# Designing a minibinder against a DUF2007 domain-containing protein

The target is a DUF2007 domain-containing protein from unclassified Bacteroidota, and the sequence used here may be one domain of it. Its site is a mostly helical surface, with a hydrophobic patch bordered by polar residues.

Target sequence: MTAAVNQDWIRVYVSELEHKINIVKAVLEDNQIAAFEVNKKDSAYTFIGEIELYVHENDAVLAKFLINSNQL

Starting binder, 94 residues: SDDDDEEEIKKLIEKLEKIAEEDEDPNNKQVARTIVRMLKIMMKNNFKPRAIETFIDHIREFKDAGELSPELLKIIERLLKILEKLEKKKKAKQ

Predicted complex (target, then binder):
């Protein structure tokens, strides 16, 4: 069972602002790149912390290309 | 002309798709697939200079890794020449 999951997820974007995360996620998904969020914001003080976006390692180069070329 | 450059890029995409499908080395296949996807995005957005610059940076990383087949390297070198020319044309229009 443990040998069946051998994919690394790469962090490609980090922001404190949820709307920026949503824009980047939409661009990535529009280009058939699966992405997921890891929310590291403080539950009591929501202005503290960041939200991270991860993609599969095979999509990391394309994801970074889309982020950088669109100046996100 | 810009039409000739785009037609040449389309021909190179066909060669890259063949590598992505038929090459025996998983790394060559993955690099070829990634380059095709980036090229199609650039064609859709009319080769914005920012996208060309970003593409060139990633291609240099692929070359520096040093594990690409001679065929793939030749295609990459041709793409770099075409895209550098196109970038200069786009910047000159400002």

The target's Val61, Leu62, Phe65 and Leu66 form the patch, and its Asn31, Asn58, Asp59, Asn68, Ser69 and Gln71 line the border. The binder meets them with helices 2 and 3, and all mutations are in the binder. Structures and outcomes are computed, not measured, with each change judged by how a structure prediction model scores the interface.

1. What happens when the starting binder takes I41G, M42F and R50I? The design is far inferior by the score and is dropped. Originally, Ile41 rests against the target's Phe65 and Leu66, Met42 touches Phe65, and Arg50 hydrogen-bonds to the backbone of target Asn68. The mutated binder cannot be placed reliably, so its contacts are unknown. Glycine removes a hydrophobic side chain and isoleucine cannot make arginine's bond, but no single mutation can be blamed.

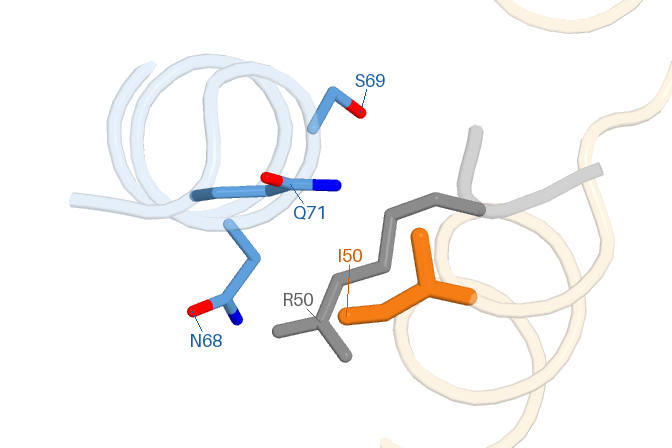
R50I beside target Asn68, Ser69 and Gln71, with the old side chain gray, the new one orange and target residues blue. Dashes in these pictures mark polar contacts in a single prediction; the discussion ignores those that don't recur across predictions.

2. How does R50K alone compare with the start? The two are about level by the score, so Arg50 stays. Lysine still lies against the target's Ser69 and Gln71 but makes no hydrogen bond to its Asn68. That bond seems dispensable when a long, positive side chain remains in place.

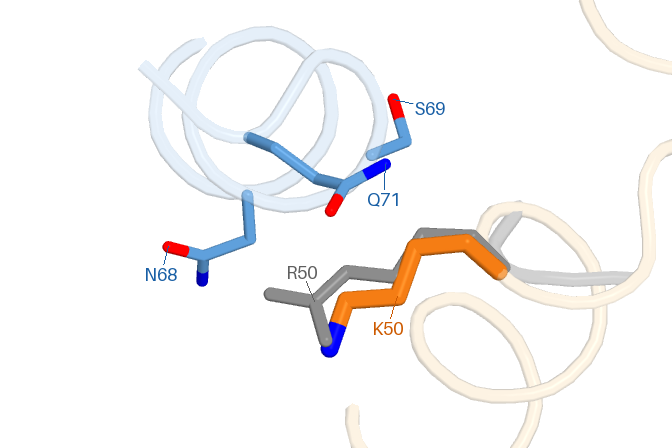
R50K with target Asn68, Ser69 and Gln71.

3. What does H58D do in helix 3? It gives a design superior by the score, which becomes the best design so far. The binder's His58 sits against target Val61 and Phe65, whereas Asp58 only grazes Phe65, and the binder's Met38 now reaches Val61. Aspartate gains no salt bridge, so the benefit may come from removing a ring and letting the neighbors settle.

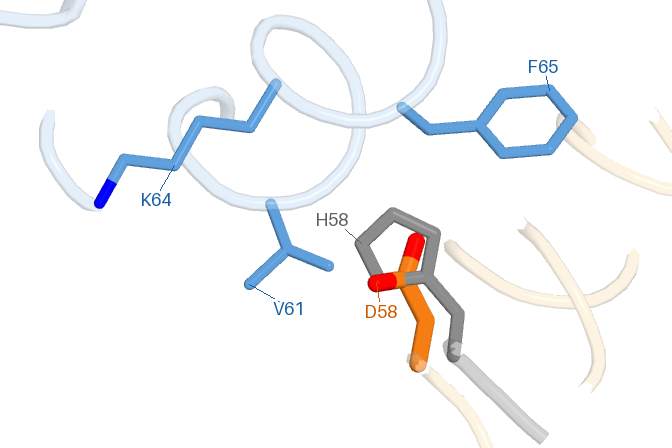
H58D near target Val61, Lys64 and Phe65.

4. With Asp58 in place, what is the effect of R37H? By the score it is far inferior, and Arg37 is kept. From helix 2, this arginine hydrogen-bonds to the backbone of target Asn31, forms a salt bridge with Asp59 and leans on Leu62. Histidine retains only the Leu62 contact. Shorter and mostly uncharged, it probably lacks both the reach and the charge that these polar partners need.

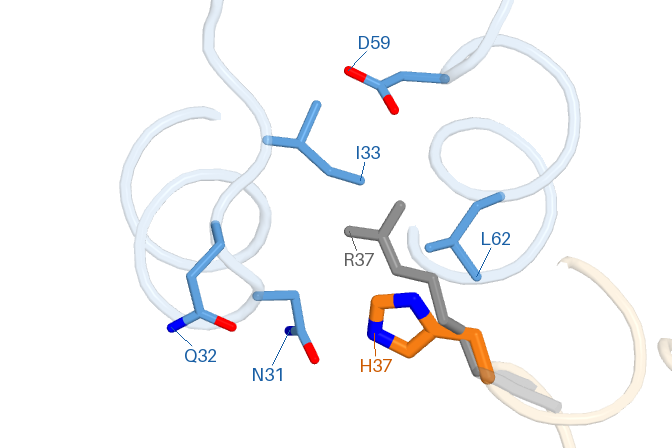
R37H among target Asn31, Asp59 and Leu62.

5. How do Q30H, R37E, A51H and D58V fare together? They are inferior by the score and are not kept. His30 loses the hydrogen bond to target Asn58, while Glu37 loses arginine's polar links and brings a like charge toward target Asp59. His51 meets the target's Ser69, and Val58 its Val61, Lys64 and Phe65. The binder's Glu61 also gains a salt bridge to Lys64. These additions may partly offset the loss of Arg37.

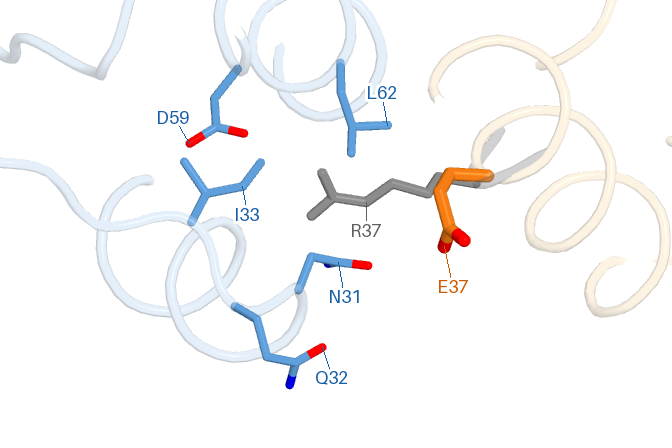
R37E facing target Asn31, Asp59 and Leu62.

6. What does Q30H do by itself? The score is essentially unchanged, and Gln30 stays. Histidine still touches target Asn58 but does not bond to its backbone, and the binder's Thr34 slips off target Val61. This hydrogen bond therefore seems to contribute little, which points to the other mutations as the source of the decline in design 5.

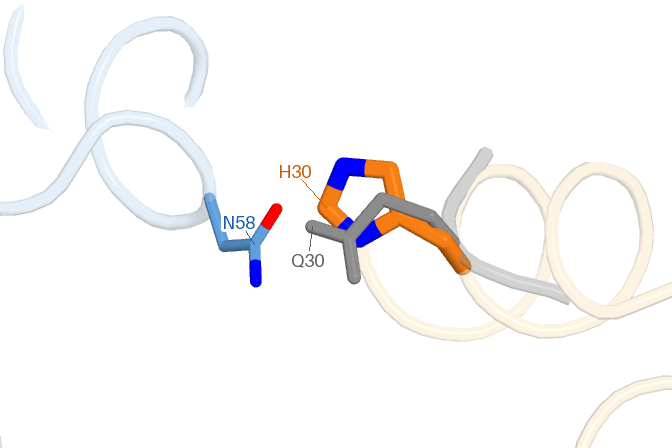
Q30H next to target Asn58.

7. What follows from M42Q, A51H and D58G? The result is far inferior by the score and is set aside. Gln42 still meets target Phe65, though with a polar side chain. His51 contacts target Ser69, and Gly58 only brushes target Val61. Elsewhere, Arg37 loses its salt bridge and Ile41 leaves target Leu66. A less hydrophobic contact and a helix loosened by glycine could together shift the binder.

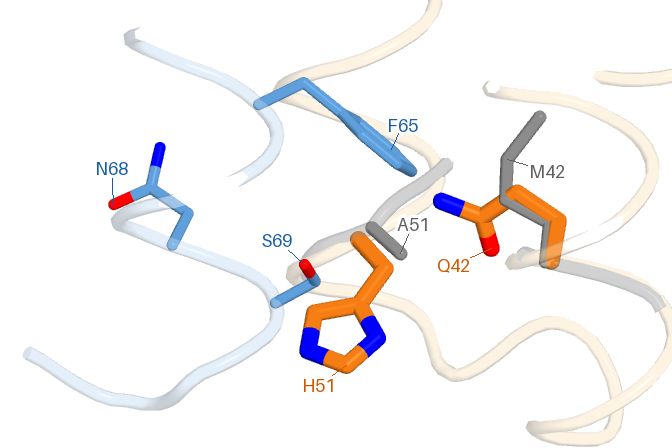
A51H and M42Q near target Phe65, Asn68 and Ser69, with the old binder laid onto the new pose.

8. Where do M38I, A51M, D58V and K63I lead? This design is superior by the score, and all four mutations carry forward. Met51 packs against target Phe65, which alanine hardly reaches, and the binder's Phe55 joins it, although Ile41 leaves that ring. Ile38 keeps methionine's contact with Phe65 but gives up target Val61, which Val58 now covers. Position 63 has no consistent target contact before or after. Better hydrophobic coverage is a plausible explanation, with the credit belonging to the set.

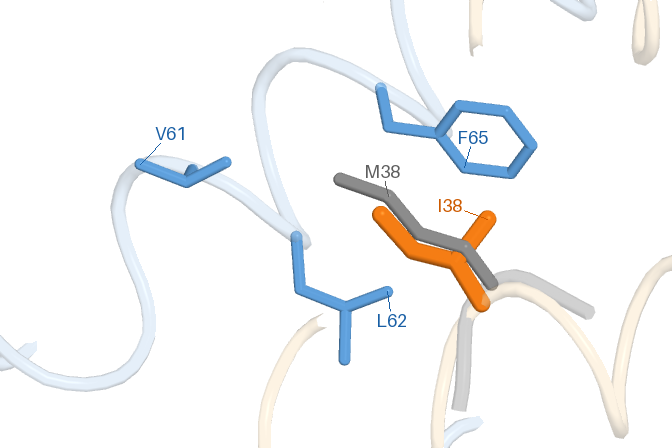
M38I beside target Val61, Leu62 and Phe65.

9. What comes of adding N28S, T54V and Y62F's counterpart, F62Y? The score rates the combination superior, making it the best design so far. Val54 keeps threonine's contacts with target Phe65 and Asn68 but not Ser69. The binder's Tyr62 rests on target Val61 as phenylalanine does, and position 28 makes no lasting contact. Replacing threonine's hydroxyl with a methyl may suit the Phe65 ring, but the contacts do not clearly explain the gain.

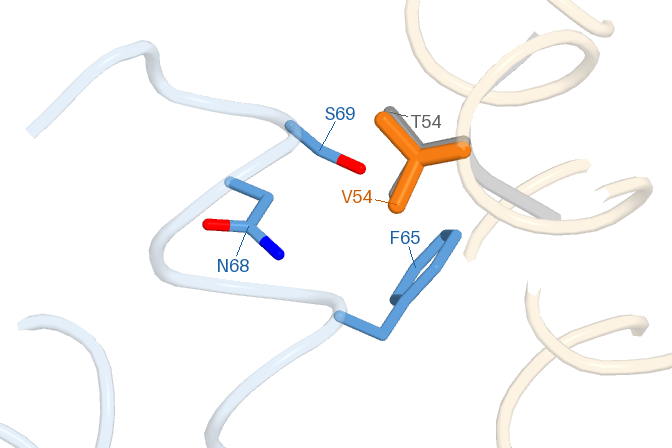
T54V with target Phe65, Asn68 and Ser69.

10. How does the binder respond to R37L, V54T and Y62K? It becomes far inferior by the score, so none is adopted. Leu37 touches target Leu62 but cannot bond to Asn31 or Asp59. Thr54 regains target Ser69, and Lys62 puts a charged side chain against target Val61. Ile41 also leaves target Leu66, and Arg50 loses its hydrogen bond. Given design 4, the missing Arg37 is a likely contributor.

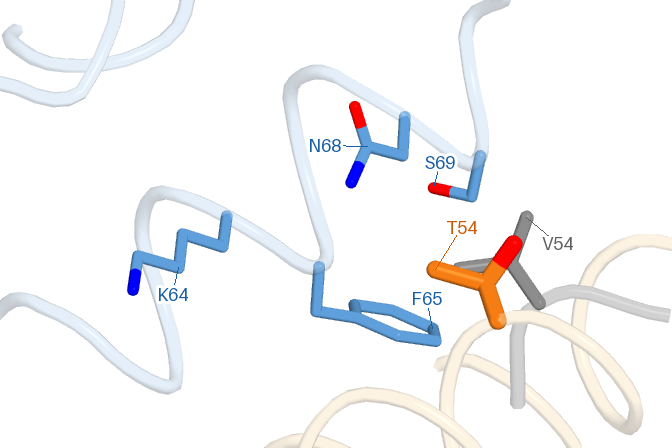
V54T near target Lys64, Phe65, Asn68 and Ser69.

11. What about Q30N, E61D, Y62F and E77D? These prove inferior by the score and are discarded. Asn30, one carbon shorter than glutamine, loses the hydrogen bond to target Asn58 and scarcely reaches it. The binder's Phe62 still contacts target Val61, and its positions 61 and 77 have no steady partner on the target either way. Since design 6 loses the same bond without penalty, the contacts leave this decline unexplained.

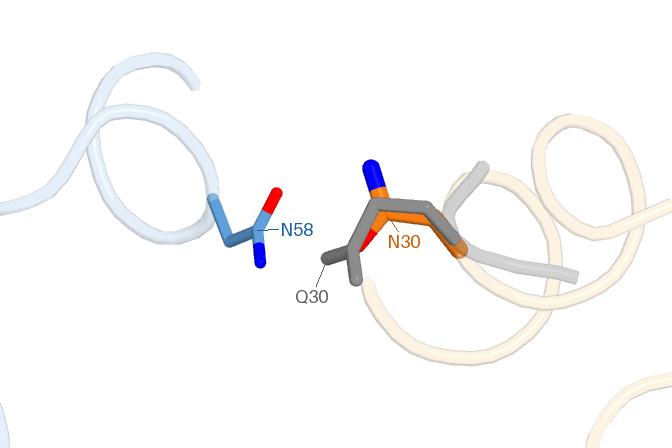
Q30N beside target Asn58.

12. What is the result of R37A, I38A, I41L and F55I? By the score, the design is far inferior to the best design so far, which stands. Ala37 keeps target Leu62 but loses Asn31 and Asp59. Ala38 and Ile55 still touch target Phe65, and Leu41 reaches both Phe65 and Leu66, while the binder's Met42 loses the ring. The missing polar links and smaller side chains around Phe65 probably outweigh the added contact.

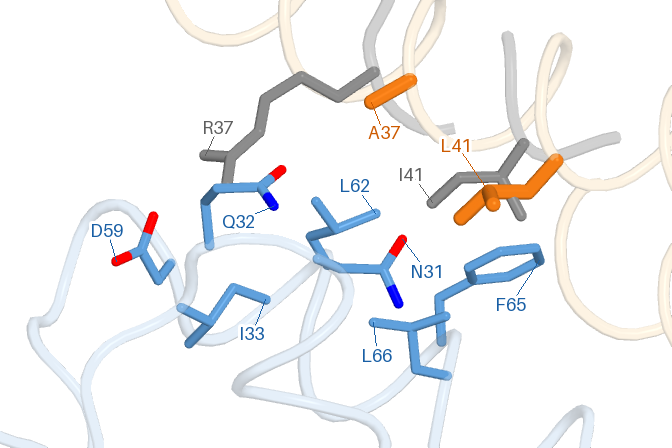
I41L and R37A with target Asn31, Asp59, Leu62, Phe65 and Leu66.

13. How do Q30K, R50K and F55M compare with the best design so far? They score about the same and are not carried forward. Lys30 stays against target Asn58, and Lys50 against target Ser69 and Gln71, but both backbone hydrogen bonds are gone. Met55 only skims target Phe65, while Val54 picks up target Ser69. In line with designs 2 and 6, these border hydrogen bonds appear optional.

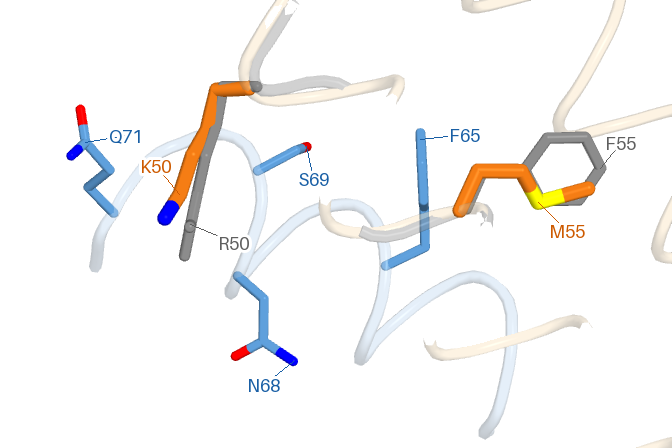
R50K and F55M near target Phe65, Asn68, Ser69 and Gln71.

14. What happens with R37G, I38Y, V54Y and Y62K? The score marks this design as far inferior, and it is dropped. The model finds no dependable arrangement for the pair, so new contacts cannot be read. Glycine removes the side chain that links to target Asn31 and Asp59. The tyrosines may crowd target Phe65, where Ile38 and Val54 fit, and lysine replaces the ring lying on target Val61.

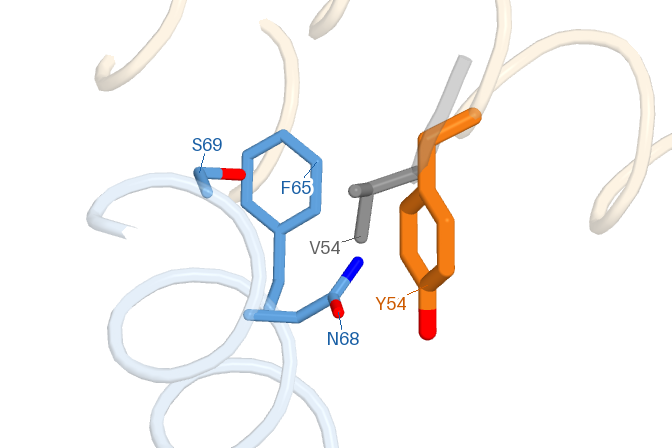
V54Y with target Phe65, Asn68 and Ser69.

15. What does M51V do alone in helix 3? Valine is inferior by the score, so Met51 remains. Val51 still touches target Phe65 and adds Ser69. However, the binder's Ile41 loses target Leu66, its Met42 loses Phe65, and its Arg50 moves from target Ser69 to Gln71. Methionine's length and flexibility may let both helices sit on the patch in a way that short, branched valine does not.

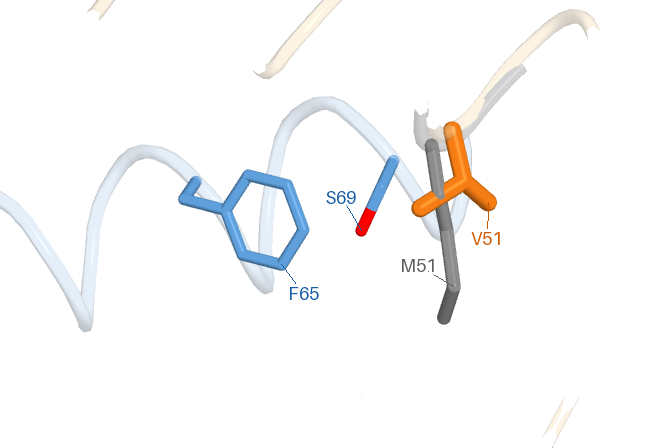
M51V beside target Phe65 and Ser69.

16. How does a design with Q30T, I41H, R50E and V58W fare? It is far inferior by the score and is not retained. Its placement is too uncertain to assign contacts. Histidine puts a polar ring where Ile41 meets target Leu66, and tryptophan adds much bulk where Val58 meets target Val61. The border bonds of Gln30 and Arg50 may also be lost, but these effects cannot be separated.

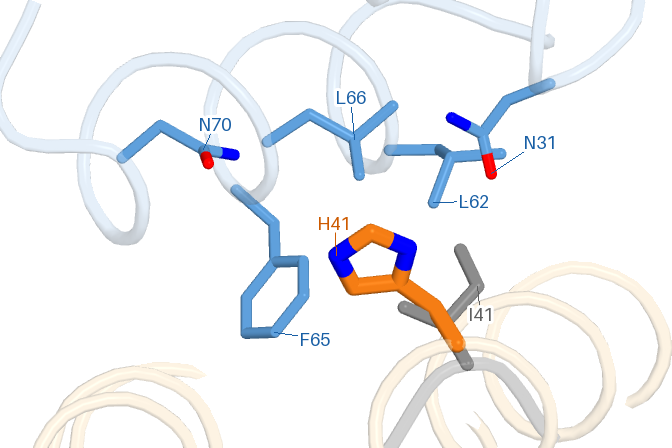
I41H among target Leu62, Phe65 and Leu66.

17. What do R37L, I38L, R50Q and V54I produce? The combination comes out far inferior by the score and is set aside. Leu37 loses arginine's polar links and hardly reaches target Leu62, while Gln50 has no stable target contact. Leu38 adds target Leu62 and Ile54 adds target Ser69, but Phe55 leaves target Phe65. Extra packing apparently cannot make up for these losses.

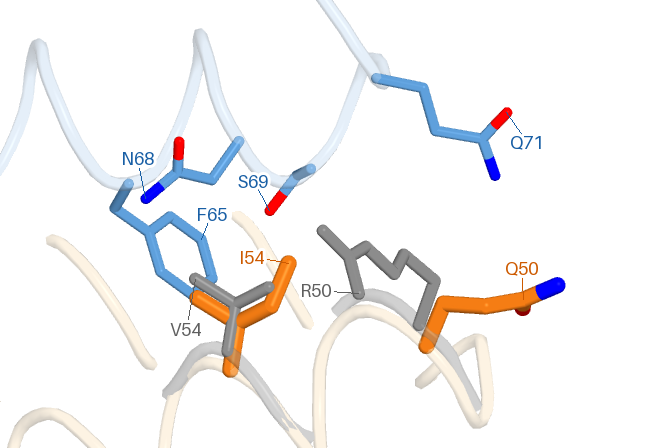
V54I and R50Q near target Phe65, Asn68, Ser69 and Gln71.

The best design overall is design 9, which differs from the start by N28S, M38I, A51M, T54V, H58V, F62Y and K63I. It is far superior to the start by the score, and its interface is predicted with confidence.

Final sequence: SDDDDEEEIKKLIEKLEKIAEEDEDPNSKQVARTIVRILKIMMKNNFKPRMIEVFIDVIREYIDAGELSPELLKIIERLLKILEKLEKKKKAKQ

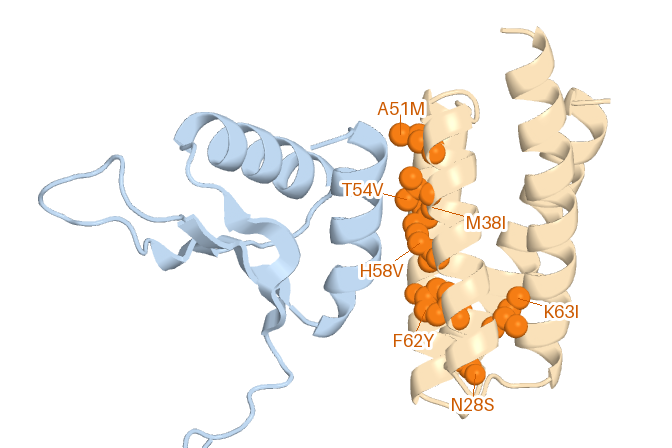
The final complex, with the target pale blue, the binder pale orange and side chains that differ from the start as orange spheres.

The predictions favor a polar anchor beside a well-fitted hydrophobic surface. The anchor is the binder's Arg37, whose length and charge suit target Asn31 and Asp59, and every design that replaces it is inferior by the score. Around target Phe65, the favored binder residues are Ile38, Met42, Met51, Val54 and Phe55, with direct evidence for methionine over valine at 51. Ile41 covers target Leu66, while Thr34, a compact Val58 and an aromatic Tyr62 cover target Val61. Most of these hydrophobic choices are tested only in combination.

Binder positions 30 and 50 are more forgiving, accepting lysine without their backbone hydrogen bonds. The predictions argue most clearly against replacing Arg37 or trading Met51 for valine. Less certainly, they disfavor glycine in the contacting helices, polar residues at 41 and 42, lysine at 62, and bulky rings at 38, 54 and 58.